Fitting a nanobody to a DUF6894 protein

How does a binder cover exposed hydrophobic side chains without burying nearby charges that would rather stay in water? That is the problem posed by the strands and loops of this target, a DUF6894 domain-containing protein from an unclassified Mesorhizobium. All structures and binding effects here are computed predictions, not experimental findings.

Target sequence: MPRFFFDFADAGATYPDTEGTELPNVEAAKAEAATALAEIVRDRSRDGIYRELVVTVRSEIGEILLQVVARFEIATVPANTAPAPGRT

Starting nanobody: QVQLQESGGGLVQPGGSLRLSCAASGFTSSTYAMSWVRQAPGEGREWVSSIIVDNGVTWYADSVKGRFTIARDNVKNTLYLLMDSLKSDDTAVYYCAKSVLIEEGVFETYWGQGTQVTVSS

The two are predicted to dock like this:
């Protein structure tokens, strides 16, 4: 089975995957990346107001195959969903 | 078309050092990452190291960690691999690769022709 690597990025910091995971194909690797990212969002949703989290899938020879991106924001908005307040 | 030209390979004794260079030319979509990949005789390709263009983050295969350093000169658009403490197991053709974002979420990889590194006593 091919081995895929799942690099994680949060706020410009990148955490390369050095172990990798054996999966049957790229579609399985995409699903695994999406699952891993969802778990990270769940674990980190309590810590911040805005996050852009990225998992990049690499092949064993270092080719970048795809990315999965989650953008999460806790917004303190006006009660009536009006456009952002006109401060300027 | 993107063209990648490796250089700096050669014959070196165990424990020696080499610096590989990869000059990138051509005009294409934004480059996401650049990498070094090697292939020993009769073997498959083995990833060595990568660098993310935008933030300069690097990472390495366990087999070369602590001995090899990847670096990029943004002005010259040149990728380097500084190889120290070379071993016979490092003998291979070294390829430069460039990962380019061509559409949202879609990547294409461009390869050089390779440069030979031979570590022999």
């Amino acid at each position: 089975m091919p081995r895929f690597f799942f690099d994680f990025a949060d706020a410009g910091a990148t955490y390369p995957d050095t172990e990798g995971t054996e999966l049957p194909n790229v579609e399985a690797a995409k699903a695994e990346a999406a699952t891993a990212l969802a778990e990270i969002v769940r674990d980190r949703s309590r810590d911040g107001i805005y996050r852009e989290l990225v998992v990049t899938v690499r092949s064993e020879i270092g080719e970048i195959l795809l990315q999965v991106v989650a953008r999460f924001e806790i917004a303190t908005v006006p009660a009536n969903t009006a456009p952002a307040p006109g401060r300027t | 078309q993107v063209q990648l030209q490796e250089s700096g390979g050669g014959l070196v004794q165990p424990g020696g050092s080499l610096r590989l260079s990869c000059a990138a030319s051509g005009f294409t979509s934004s480059t996401y990452a650049m990498s070094w990949v090697r292939q020993a005789p009769g073997e498959g390709r083995e990833w060595v190291s990568s660098i993310i263009v935008d933030n300069g983050v690097t990472w390495y295969a366990d087999s070369v960690k602590g001995r090899f350093t990847i670096a990029r000169d943004n002005v010259k658009n040149t990728l380097y691999l500084l190889m120290d403490s070379l071993k016979s197991d490092d003998t291979a053709v070294y390829y430069c690769a460039k990962s380019v974002l061509i559409e949202e979420g879609v990547f294409e990889t461009y390869w050089g022709q390779g440069t030979q590194v031979t570590v022999s006593s």

Numbering runs sequentially along each chain, without an antibody scheme, and residues belong to the nanobody unless marked as the target's. Each candidate is made from and compared with the incumbent, the best design so far, beginning with the starting nanobody.

S50 in CDR2 and V106 in CDR3 make no lasting contact with the target. Do S50Y and V106R compromise recognition?

Prediction: Yes, recognition is compromised, and the starting design stays. The candidate cannot be placed reliably on the target, so contacts offer no explanation.

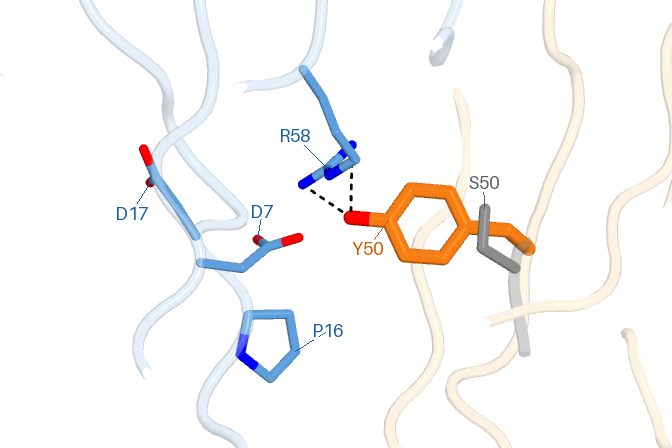
S50Y is shown with the old side chain gray, the new one orange, and target D7, P16, D17 and R58 blue. Only one of the repeated predictions is pictured each time, with dashes for its possible hydrogen bonds; the discussion ignores those that don't recur across predictions.

Will the target be bound less tightly after S50Y is paired with V57I, which enlarges a CDR2 valine resting against target T14?

Prediction: Yes, less tightly, and both mutations are dropped. The binding geometry is uncertain, though tyrosine may be too large for the space around position 50.

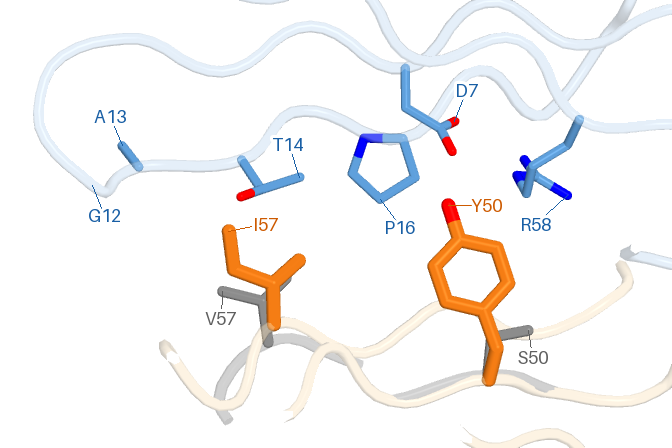
V57I and S50Y are overlaid on the incumbent's pose near target D7, T14, P16 and R58.

In CDR1, Y32 hydrogen-bonds to target T56 and Q67 and leans on target I64, while S35 grazes target G62. Is it true that Y32D and S35E would leave binding unaffected?

Prediction: No, binding would drop sharply. No dependable arrangement emerges, but losing an aromatic ring and adding negative charges near a hydrophobic patch is plausibly costly.

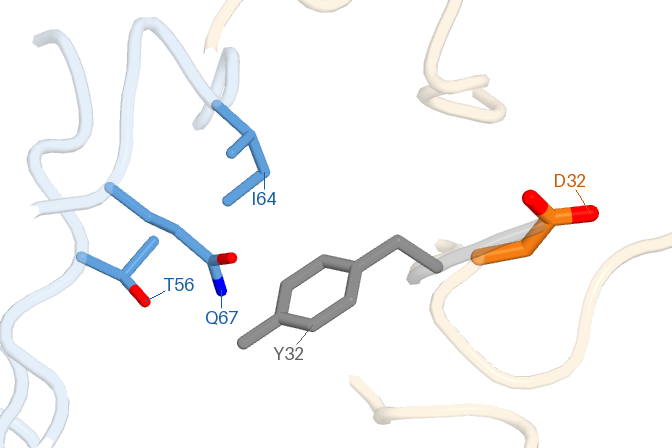
Y32D is overlaid on the incumbent's pose beside target T56, I64 and Q67.

Y32I replaces that same tyrosine, and T109R changes a CDR3 threonine lying against target E63. Quick sanity check: gain, loss, or wash?

Prediction: Loss. Arginine beside glutamate might suggest a salt bridge, but the complex is too uncertain to show one or to assign blame.

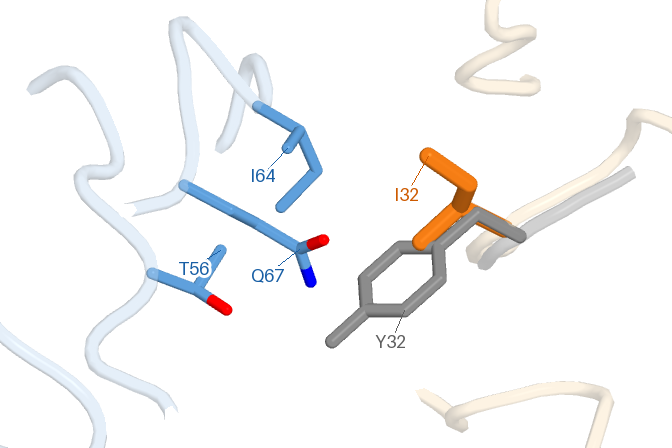
Y32I is superimposed on the incumbent's pose with target T56, I64 and Q67.

N55 in CDR2 brushes target G12 and T14, and S99 in CDR3 sits against target I64. Do N55T and S99V compromise recognition?

Prediction: Yes, it is compromised, leaving the starting design in place. The new contacts are unresolved; side chains that branch close to the backbone may fit these spots poorly.

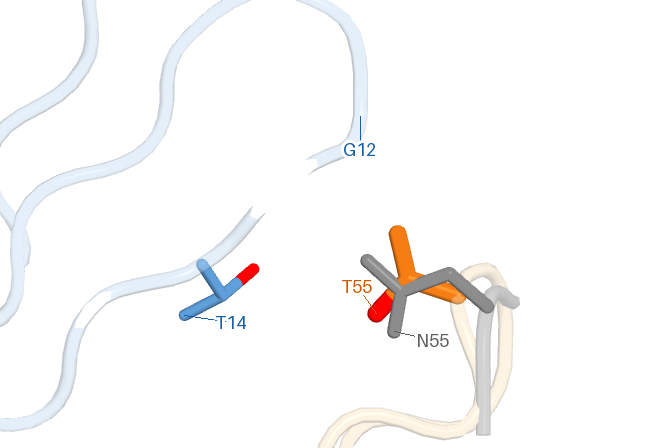
N55T is overlaid on the incumbent's pose near target G12 and T14.

M34 in CDR1 has no regular partner on the target, whereas V57 meets target T14. Will the target be bound less tightly after M34E and V57F?

Prediction: No, more tightly, and this candidate becomes the incumbent. F57 covers target P16 as well as T14, and the nanobody's A33 now meets target I64. The ring's broader nonpolar surface probably helps, although E34, still out of contact, could contribute indirectly.

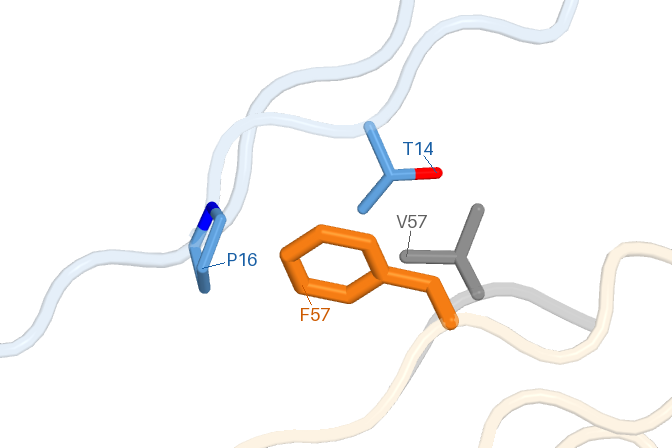
V57F is shown with target T14 and P16.

I52 in CDR2 contacts target T14, and F57 spans target T14 and P16. Is it true that I52N and F57Q would leave binding unaffected?

Prediction: No, binding would drop. The candidate's placement is unclear, but polar amides are likely poor substitutes for hydrophobic cover over a threonine methyl and a proline ring.

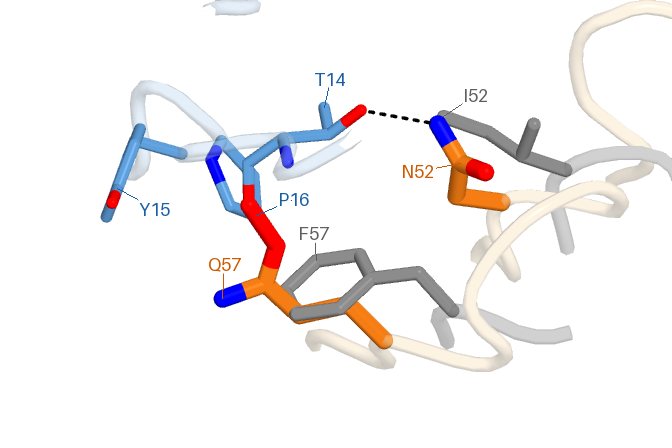
F57Q and I52N appear with target T14, Y15 and P16.

Neither T58 in CDR2 nor V106 consistently reaches the target. Quick check on T58Y with V106R: gain, loss, or wash?

Prediction: Gain, and both are carried forward. Y58 stays out of contact, R106 skims target L65, and F107 in CDR3 now settles against that leucine too. Better seating of CDR3 may be the reason, though neither mutation can take sole credit. The earlier loss with V106R now looks more attributable to S50Y.

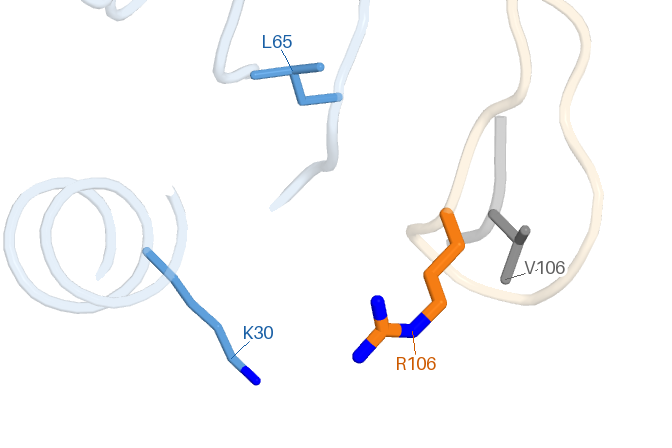
V106R is shown beside target K30 and L65.

S35 lies just within reach of target G62, and W59 in CDR2 presses against target P16 and R58. Do S35K and W59Y compromise recognition?

Prediction: Yes, severely. Without a trustworthy complex, the reason is conjecture: lysine may bury a charge, while tyrosine offers less surface than tryptophan.

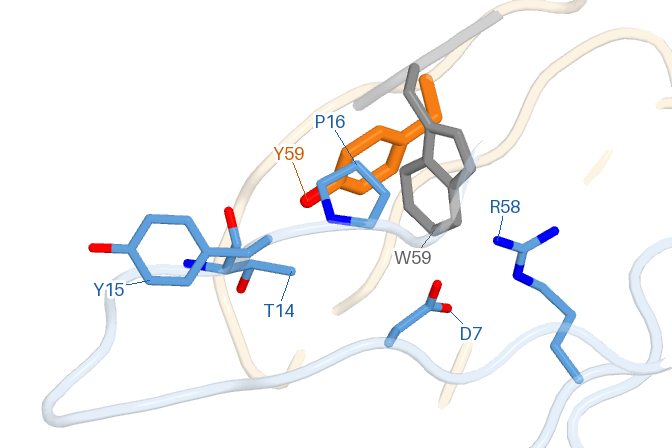
W59Y is overlaid on the incumbent's pose near target D7, T14, P16 and R58.

Will the target be bound less tightly after S35G and I52Q, which replace the serine near target G62 and the isoleucine against target T14?

Prediction: Yes, far less tightly, with no clear docking position. A polar amide at 52 again accompanies a loss, suggesting a hydrophobic preference, although glycine could also loosen the scaffold.

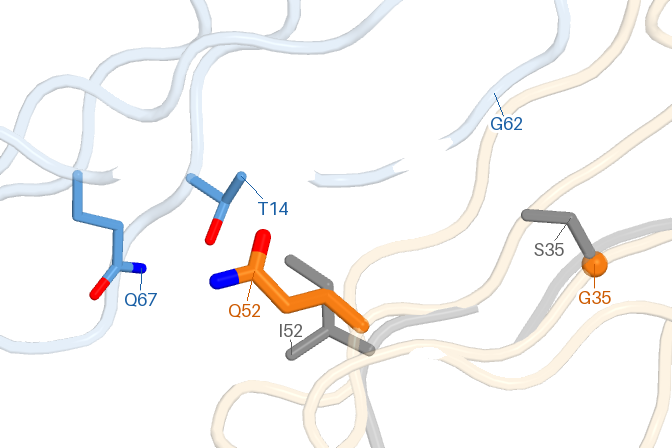
I52Q and S35G are superimposed on the incumbent's pose with target T14, G62 and Q67.

A33 in CDR1 touches target I64, S50 has no stable partner, and F57 covers target T14 and P16. Is it true that A33F, S50Y and F57I would leave binding unaffected?

Prediction: No, binding would fall steeply. The geometry is unresolved, but the added rings may crowd the interface just as a useful one is removed.

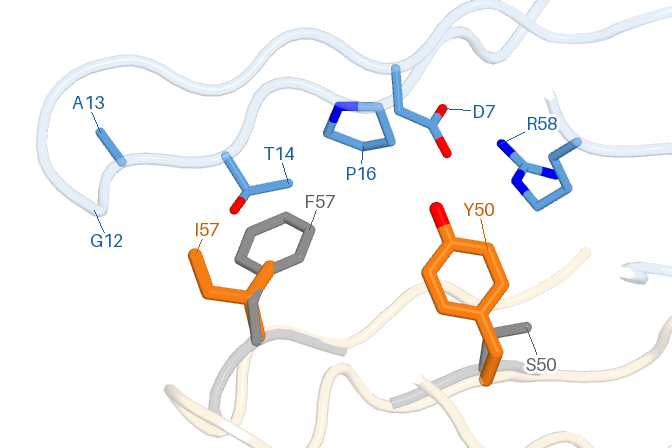
F57I and S50Y are overlaid on the incumbent's pose near target D7, T14, P16 and R58.

G105 in CDR3 shares a backbone-to-backbone hydrogen bond with target Q67, and T109 adjoins target E63. Quick sanity check on G105F and T109R: gain, loss, or wash?

Prediction: A large loss, with no reliable contacts to inspect. T109R has now lost with different partners, hinting that a long cation fits badly, though replacing glycine could also strain the loop.

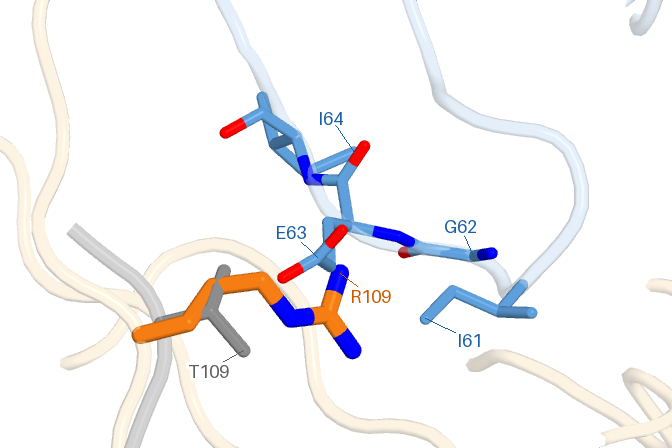
T109R is overlaid on the incumbent's pose beside target I61, G62, E63 and I64.

Do S35T and W59M, altering the light touch on target G62 and the ring against target P16 and R58, compromise recognition?

Prediction: Yes, greatly. The nanobody shifts, with T35 grazing target G62 and I64 and M59 meeting target D7, T14 and T56. Framework W47 trades target I61 for P16 and R58, while the nanobody's N55 loses the hydrogen bonds it makes in the incumbent to target G12 and T14. Flexible methionine may be a poor replacement for a broad, rigid ring.

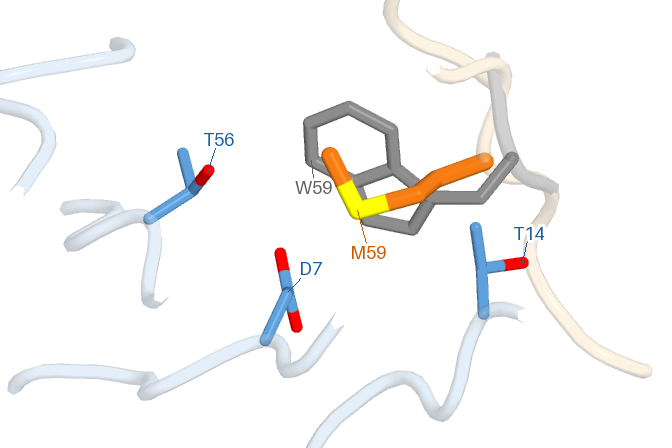
W59M appears with target D7, T14 and T56, the incumbent overlaid on the new pose.

F57 rests on target T14 and P16, G105 bonds to the backbone of target Q67, and R106 skims target L65. Will the target be bound less tightly after F57L, G105Y and R106G?

Prediction: Yes, less tightly, so the incumbent stands. In a shifted pose, L57 finds target A9 and V54, but neither Y105 nor G106 holds a contact. Framework R45 and W47 both leave target I61. These losses probably outweigh gains such as Y58's backbone hydrogen bond to target T14.

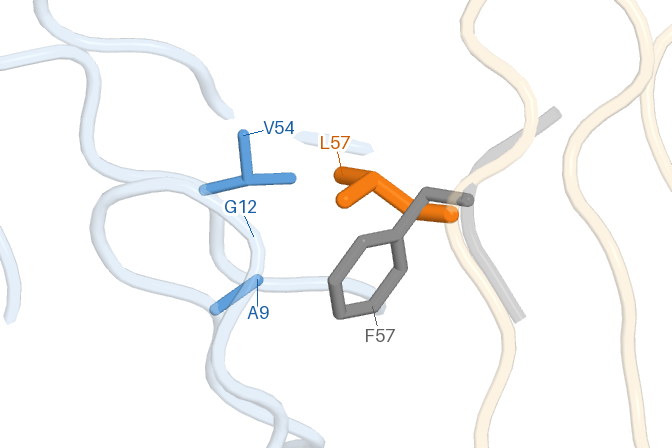
F57L appears with target A9, G12 and V54, the incumbent overlaid on the new pose.

Y32 currently leans on target I64 and hydrogen-bonds to target Q67, while F57 and G105 retain the incumbent's contacts just described. Is it true that Y32I, F57L and G105Y would leave binding unaffected?

Prediction: No, binding would rise, and all three enter the incumbent. The nanobody shifts, leaving I32 only brushing target Q67 and L57 nestled against target A9, G12 and V54. Y105 hydrogen-bonds to E27 on the target's helix and lies against target K30 and L66. Framework V37 gains target G62, and W47 exchanges target I61 for P16 and R58, although the nanobody's N55 loses its hydrogen bonds.

Tyrosine seems suited to its site, offering a hydroxyl to the acid and a ring to the neighboring carbon chains. Yet the previous candidate also has L57 and Y105, so the difference lies in adding Y32I, keeping R106, or both.

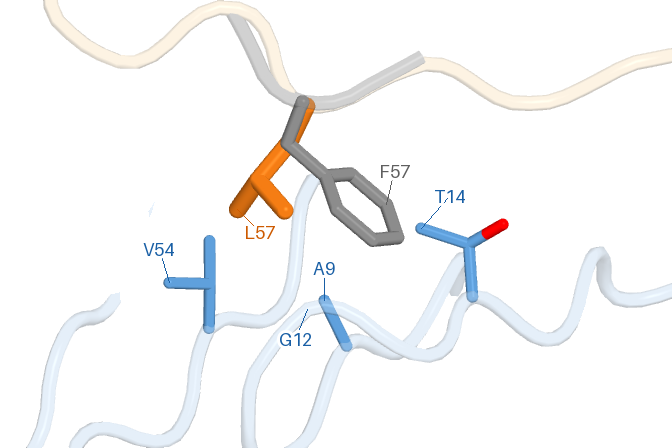
F57L is shown with target A9, G12, T14 and V54, the earlier nanobody overlaid on the new pose.

S50 now lightly contacts target I64, as I52 does target T56 and Q67. Quick check on S50Y and I52H: gain, loss, or wash?

Prediction: A heavy loss. The nanobody docks differently, with Y50 against target P24, A28 and E32, and H52 against target A31 and E32. Both form hydrogen bonds there, but the relocation suggests that the original interface cannot accommodate the pair.

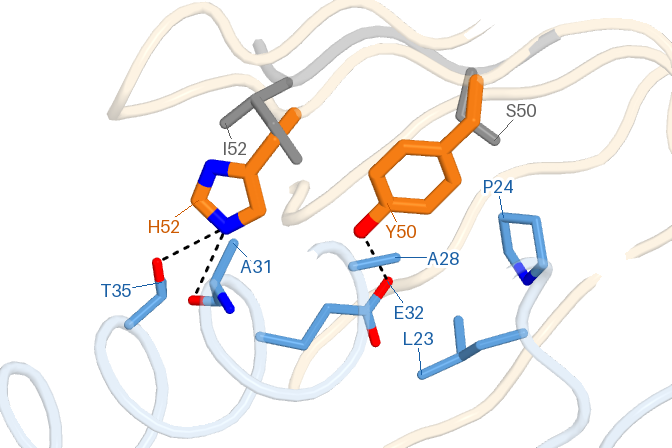
I52H and S50Y appear with target P24, A28, A31, E32 and T35, the incumbent overlaid on the new pose.

Y58's backbone hydrogen-bonds to target T14, and S99 bonds to the backbone of target I64. F107 lies along target I64 through Q67, pairing backbones with target L65. Do Y58K, S99G and F107V compromise recognition?

Prediction: Yes, recognition suffers. K58 preserves the backbone bond, but G99 loses contact and V107 reaches only target I64 and L65. Y105 also leaves target L66, and R106 leaves target V26. A loosened CDR3 is the likely cause.

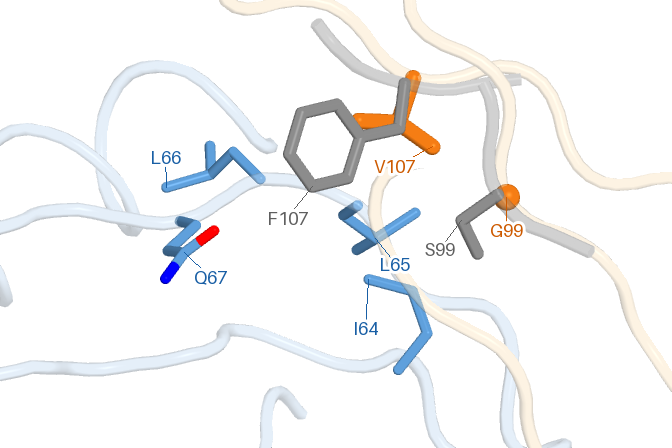
F107V and S99G are shown with target I64, L65, L66 and Q67.

Y105 engages target E27, K30 and L66, while R106 rests on target V26. Will the target be bound less tightly after Y105G and R106V?

Prediction: Yes, much less tightly, and the incumbent stays. G105 recovers its backbone bond to target Q67, but V106 only grazes target L65 and L66, and F107 loses its packing against both. Y105 and R106 apparently anchor the loop to the target's helix and support F107, though their separate contributions are unknown.

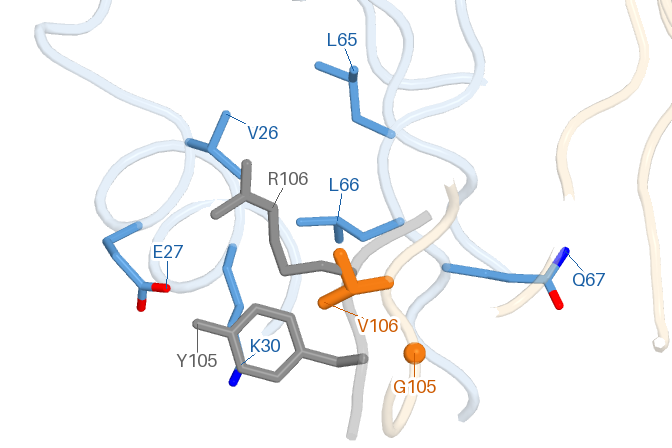
Y105G and R106V appear with target V26, E27, K30, L65, L66 and Q67.

The best design overall carries Y32I, M34E, V57L, T58Y, G105Y and V106R. It is predicted to bind far better than the start, with moderate confidence in the modelled interface.

Final sequence: QVQLQESGGGLVQPGGSLRLSCAASGFTSSTIAESWVRQAPGEGREWVSSIIVDNGLYWYADSVKGRFTIARDNVKNTLYLLMDSLKSDDTAVYYCAKSVLIEEYRFETYWGQGTQVTVSS

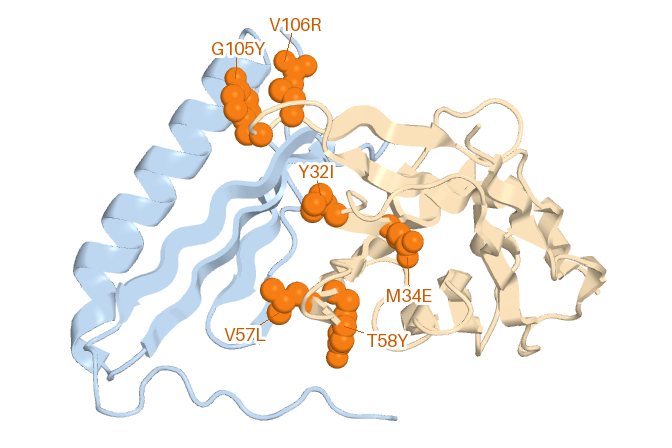
The final complex shows the target in pale blue and the nanobody in pale orange, with mutated side chains as orange spheres.

What does this target want from a binder? The predictions favor a CDR3 that follows the target's I64 to Q67 stretch and reaches its helix. That means an aromatic ring at 107, tyrosine at 105 together with long-chained arginine at 106, and a small hydrogen-bonding residue at 99. In CDR2 they favor broad tryptophan at 59, which ends up across target D7 to A9, T14 to P16 and T56, with hydrophobic residues at 52 and 57. The choice at 57 appears to depend on the pose: phenylalanine before the shift, leucine in the final arrangement. A33, T109 and framework V37, R45, W47 and W111 surround the target's I61 to I64 loop.

The predictions disfavor tyrosine at 50, arginine at 109, polar replacements at 52 or 57, replacing S35, and shrinking the rings at 59, 105 or 107. Each of these changes comes paired with others, so the cautions are firmest where a loss recurs with different partners.